# Side-chain recognition between an antibody Fv and HlyU

The target is the transcriptional activator HlyU from Rhodospirillales: MSFFSKIFGLSSMDKEKAKPKDEPVMYEGYAIVPSPDKAESGQWRLSGYIKKLGENPDDPEMERFFLRADTFPSREEAVEFTVRKGRQIIDEQGKRLFVDGEPTGRA

The starting Fv, numbered sequentially along each chain, is: VH: EVQLVESGGGLVQPGGSLRLSCAASGFTISRYAMSWVRQAPGKGLEWVSVISARGRTNYADSVKGRFTISRHNSKNTLYLQMNSLRAEDTAVYYCARGHPVLKVWGQGTTVTVSS VL: DIVMTQSPSFLSASVGDRVTITCRASQGSEDMFVAWYQQKPGKAPKLLIYAADILDSGVPSRFSGSGSGTEFTLTISSLQPEDFATYYCQQADLGLTSTFGQGTKLEIK

All structures and binding outcomes here are computed predictions, and none has been measured experimentally.

## Contacts with target Arg96, Glu102 and Lys95

The first variant combines heavy-chain S52N with light-chain D53V/I54L and, on this prediction, would bind far more weakly than the starting design. In the original CDR-L2, light-chain Asp53 forms a salt bridge with target Arg96, and light-chain Ile54 rests against the same residue. Heavy-chain Ser52 has no steady contact. The variant cannot be placed confidently on the target. Losing the charge pair is a plausible cause, but the three effects cannot be separated.

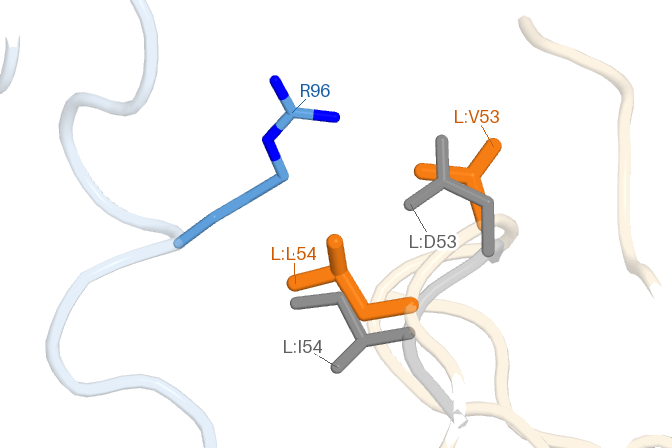
Light-chain D53V/I54L beside target Arg96, with old side chains in gray, new ones in orange and target residues in blue. In every panel, a dashed line is a polar contact in that particular model; the text follows the consensus of the predictions, so the two can differ.

For heavy-chain R97N, the prediction is a large reduction in binding. This CDR-H3 arginine pairs with target Glu102, and with asparagine no reliable binding mode emerges. The shorter, neutral amide probably supplies neither the reach nor the charge that the carboxylate needs.

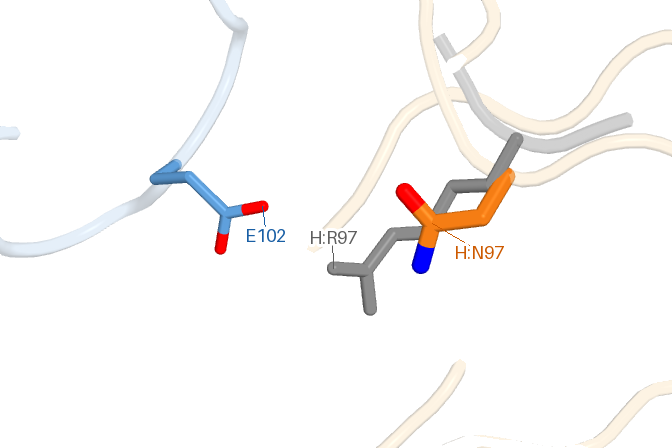
Heavy-chain R97N beside target Glu102.

With light-chain D31Y, the modelled interface is likely far worse than that of the starting design, which remains the current lead. The CDR-L1 aspartate forms a salt bridge with Lys95 in a target helix. Tyrosine removes the charge and adds a bulky ring, and either change could explain why no convincing complex forms.

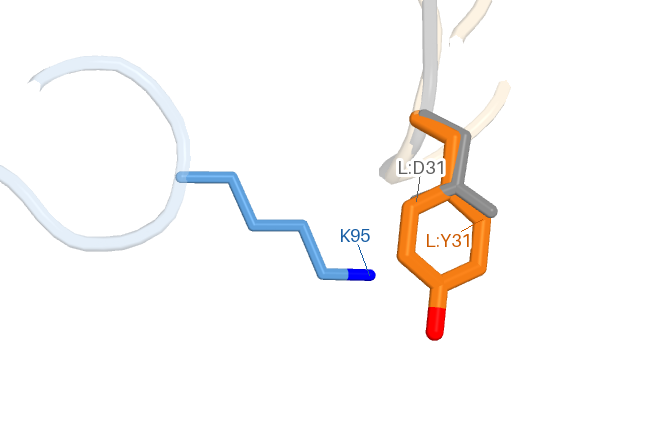
Light-chain D31Y near target Lys95, with the variant laid onto the earlier pose.

## CDR-H2 and the light-chain loops

The variant joining heavy-chain R54G to light-chain L94E/G95S shows improved predicted binding and becomes the current lead. Heavy-chain Arg54 pairs with target Asp59, whereas glycine only brushes the target loop from Asp58 to Pro60. Nearby heavy-chain Arg56 takes over the salt bridge.

In CDR-L3, light-chain Leu94 merely grazes target Lys95, while the glutamate replacing it forms a salt bridge with target Lys52. Light-chain position 95 makes no steady contact before or after. The benefit may come from adding one charge pair while preserving another, although this variant alone cannot apportion the credit.

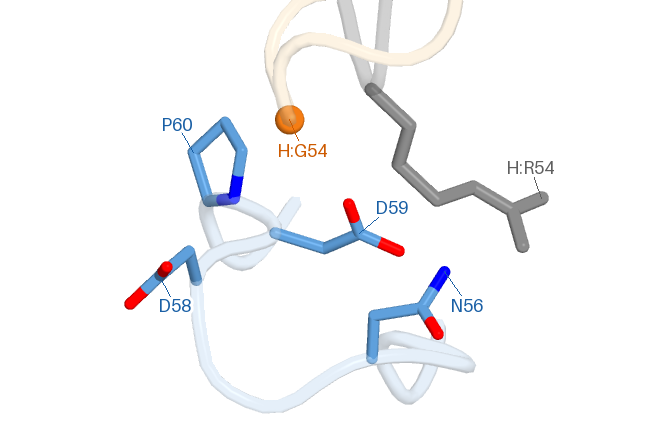
Heavy-chain R54G beside target Asn56, Asp58, Asp59 and Pro60.

Relative to the current lead, light-chain F33S leaves the predicted interaction about the same and is not kept. The CDR-L1 phenylalanine lies against target Lys95, Arg96 and Val99, while serine only skims Val99. Other contacts shift: light-chain Ala51 now meets target Val99, for example, and heavy-chain Tyr32 loses its hydrogen bond to target Glu102. The ring appears dispensable, perhaps because the surrounding residues compensate.

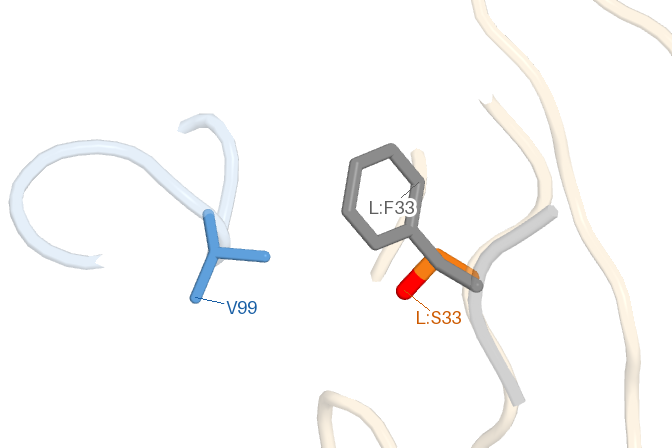
Light-chain F33S near target Val99, with the old binder laid onto the new pose.

With heavy-chain G54Y/V101H and light-chain A51N, the Fv is expected to rank far below the current lead. Beforehand, heavy-chain Val101 sits against target Val99 and Asp100, and light-chain Ala51 contacts target Arg96 and makes a backbone hydrogen bond to it. Afterwards, the binding mode is uncertain. All three side chains grow, so crowding is plausible but cannot be assigned to one site.

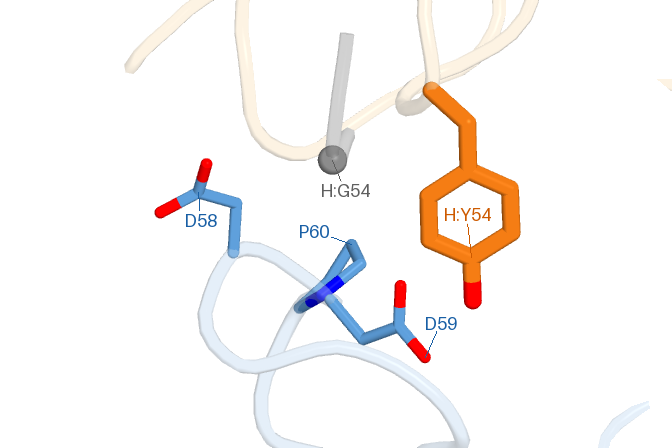
Heavy-chain G54Y beside target Asp58, Asp59 and Pro60.

Light-chain E94Q would, by this prediction, weaken binding. Glutamine retains roughly the shape of glutamate without its charge, and the salt bridge to target Lys52 fades to a marginal touch. Several other contacts rearrange, but the comparison suggests that the negative charge itself is useful.

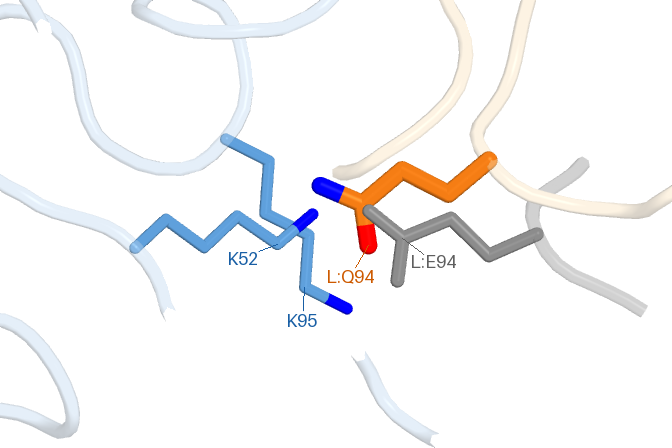
Light-chain E94Q with target Lys52 and Lys95.

## CDR-H1 and other contact loops

The prediction for heavy-chain Y32H/P100N with light-chain D53V is sharply reduced binding. In the current lead, heavy-chain Tyr32 hydrogen-bonds to target Glu102 and lies against it and Pro103. Heavy-chain Pro100 meets target Val99, and light-chain Asp53 pairs with target Arg96. The variant has no dependable placement. Both variants containing light-chain D53V fare badly, which casts suspicion on that replacement without isolating it.

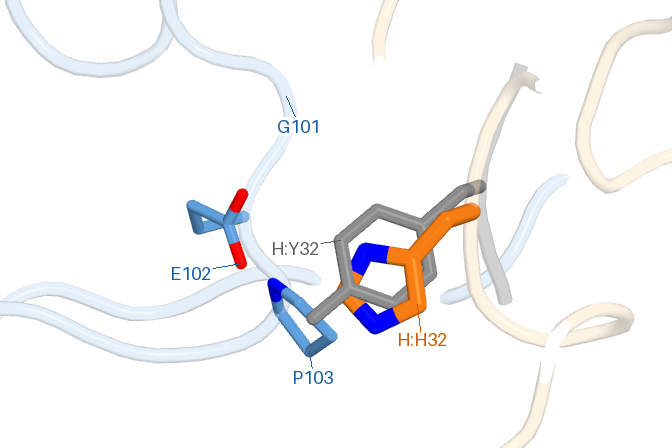
Heavy-chain Y32H beside target Gly101, Glu102 and Pro103.

Heavy-chain S30W gives a computed interface about as good as the current lead's and is not retained. Serine and tryptophan alike only graze target Pro60. This position seems to lie at the rim, where a large ring fits but finds little to bury.

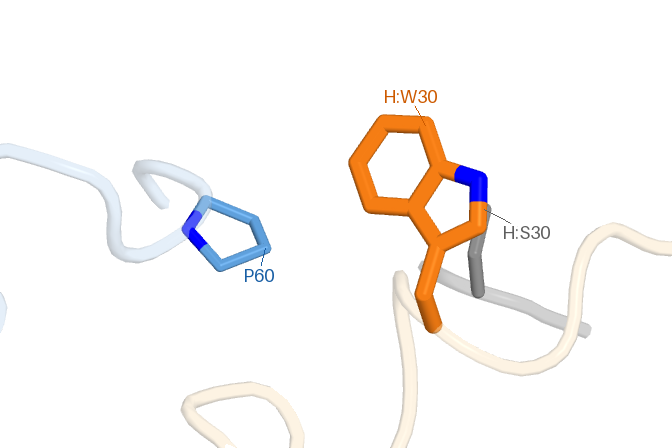
Heavy-chain S30W near target Pro60.

The variant carrying heavy-chain S30D/R56H and light-chain D31W shows reduced predicted binding, in a different pose. Heavy-chain Arg56 and light-chain Asp31 originally pair with target Asp59 and Lys95, respectively. The histidine instead lies against target Tyr49 and Phe65, and the tryptophan against target Pro24, Val25, Met26 and Leu53. Heavy-chain Asp30 finds no steady partner. The new, largely nonpolar contacts apparently do not make up for the original charge-matched arrangement.

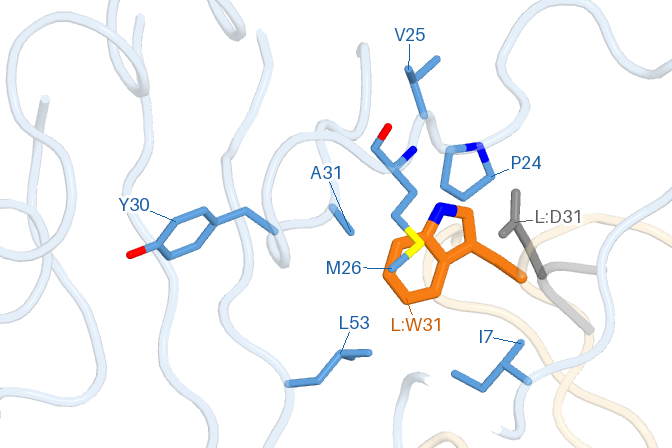
Light-chain D31W among target residues including Pro24, Val25, Met26 and Leu53, with the old binder laid onto the new pose.

## Around target Asp59

Relative to the current lead, heavy-chain G54L makes the predicted interaction much weaker. Glycine's light contact with target Asp58, Asp59 and Pro60 gives way to a complex that cannot be modelled with confidence. A branched hydrocarbon may suit this acidic loop poorly, or CDR-H2 may benefit from a backbone shape that glycine adopts more easily.

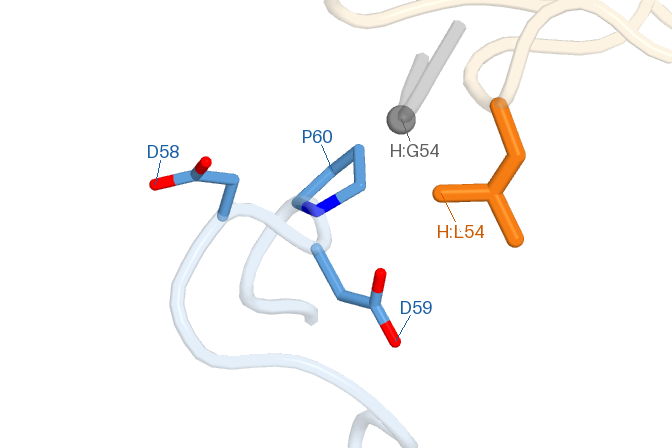
Heavy-chain G54L beside target Asp58, Asp59 and Pro60.

With heavy-chain R56L/V101L and light-chain A51T, the Fv is predicted to fall far below the current lead. Leucine cannot reproduce the salt bridge from heavy-chain Arg56 to target Asp59. The other replacements enlarge heavy-chain Val101, beside target Val99 and Asp100, and light-chain Ala51, beside target Arg96. Lost charge and crowding could both contribute, and there is no reliable structure to distinguish them.

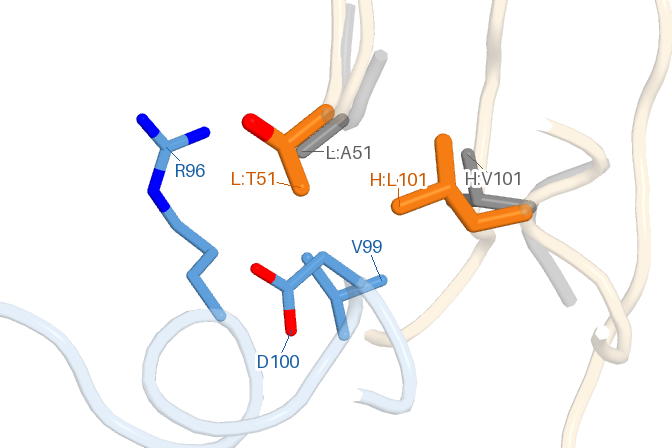
Light-chain A51T and heavy-chain V101L near target Arg96, Val99 and Asp100, with the variant laid onto the earlier pose.

Restoring the original residue through heavy-chain G54R would make binding weaker, according to the prediction. The arginine hydrogen-bonds to the backbone of target Asp59, but heavy-chain Arg56 loses its salt bridge to that residue, and heavy-chain Ala53 loses contact with target Pro60. Since arginine and leucine each do worse than glycine, room or backbone freedom seems to matter more here than a direct contact.

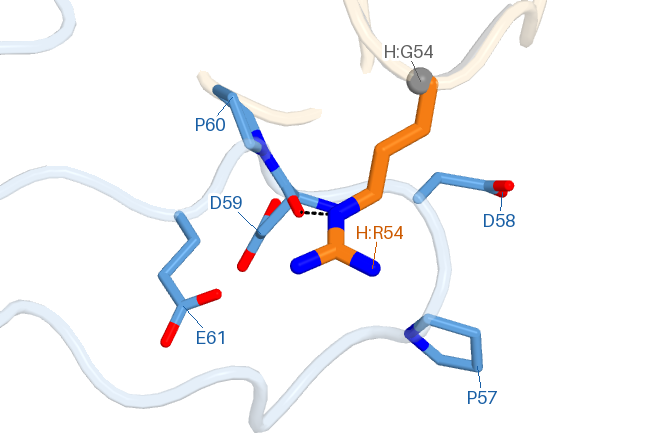
Heavy-chain G54R beside target Pro57 through Glu61, with the old binder laid onto the new pose.

## CDR-H3 and the light-chain periphery

For light-chain D56H, the prediction is enhanced binding, and this variant becomes the current lead. Neither residue at this CDR-L2 position contacts the target steadily, yet heavy-chain Lys103 gains a salt bridge with target Glu102. Removing a negative charge may free that lysine or ease the approach to an acidic target surface, though the contacts do not establish a mechanism.

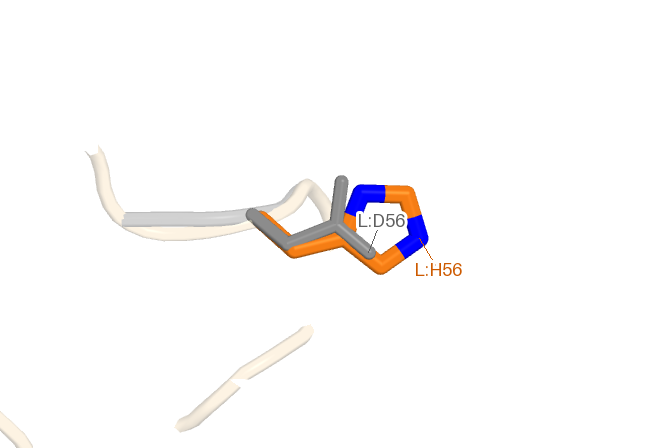
Light-chain D56H, with no target residue close enough to be drawn.

With heavy-chain P100G, the modelled interface is likely better than the current lead's, and the replacement is carried forward. Proline rests against target Val99, while glycine makes no steady contact, so direct contacts do not explain the gain. A more flexible CDR-H3 might let neighbouring charged residues settle more favorably.

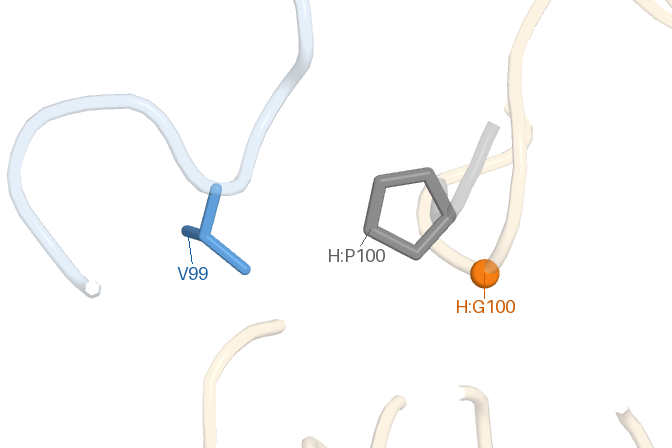
Heavy-chain P100G near target Val99.

The light-chain E30D variant shows essentially unchanged predicted binding and is not adopted. Neither acid at this CDR-L1 position has a steady target partner, which probably explains why shortening the side chain matters little.

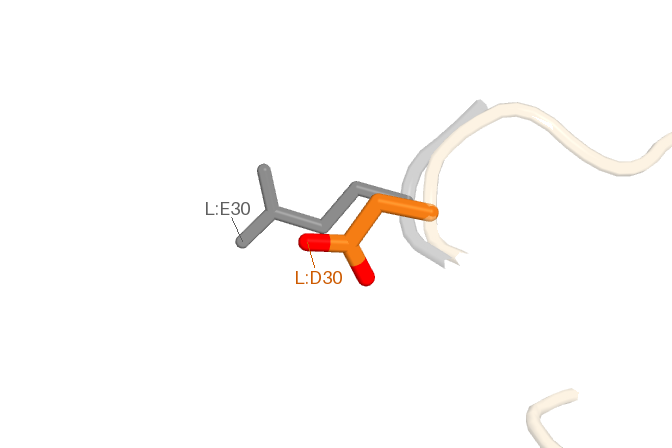
Light-chain E30D, with no target residue near enough to appear.

## The assembled interface

The best design overall carries heavy-chain R54G/P100G and light-chain D56H/L94E/G95S: VH: EVQLVESGGGLVQPGGSLRLSCAASGFTISRYAMSWVRQAPGKGLEWVSVISAGGRTNYADSVKGRFTISRHNSKNTLYLQMNSLRAEDTAVYYCARGHGVLKVWGQGTTVTVSS VL: DIVMTQSPSFLSASVGDRVTITCRASQGSEDMFVAWYQQKPGKAPKLLIYAADILHSGVPSRFSGSGSGTEFTLTISSLQPEDFATYYCQQADESLTSTFGQGTKLEIK

It is predicted to bind far better than the starting Fv, with moderate confidence in the modelled interface.

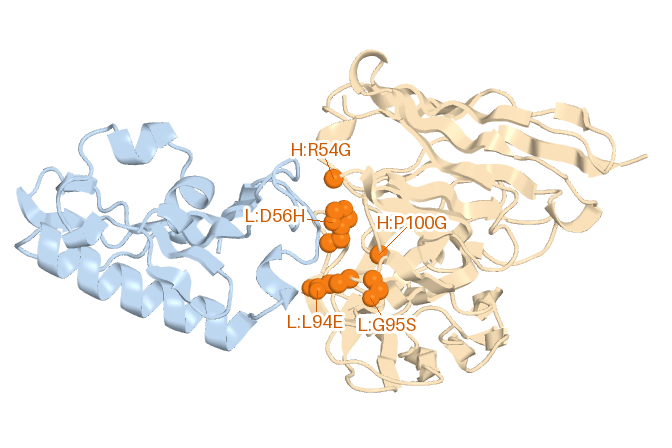
The whole final complex, with the target in pale blue, the binder in pale orange and side chains that differ from the start as orange spheres.

The predictions favor matching charges in two regions. The target's acidic loops call for long, basic side chains: heavy-chain Arg56 for target Asp59, heavy-chain Arg97 for target Glu102, and heavy-chain Lys103 for target Asp100 and Glu102. The target's helical Lys95 and Arg96 call for acids, supplied by light-chain Asp31 and Asp53. Glutamate is also favored over glutamine at light-chain position 94, although its salt bridge to target Lys52 is not among the final model's main contacts.

Aromatic and aliphatic side chains surround these pairs. Heavy-chain Tyr32 covers target Glu102 and Pro103, light-chain Tyr50 meets target Val99 and Asp100, and light-chain Ile54 lies against target Arg96. Glycine is preferred at heavy-chain positions 54 and 100, and histidine over aspartate at light-chain position 56, despite little or no direct contact.

The predictions argue against neutralizing the retained salt bridges or placing a large side chain at heavy-chain position 54. Enlarging heavy-chain Val101 or light-chain Ala51 also looks risky, though that evidence comes only from combined replacements. Aromatic bulk at heavy-chain position 30 or light-chain position 33 brings no clear predicted advantage over serine.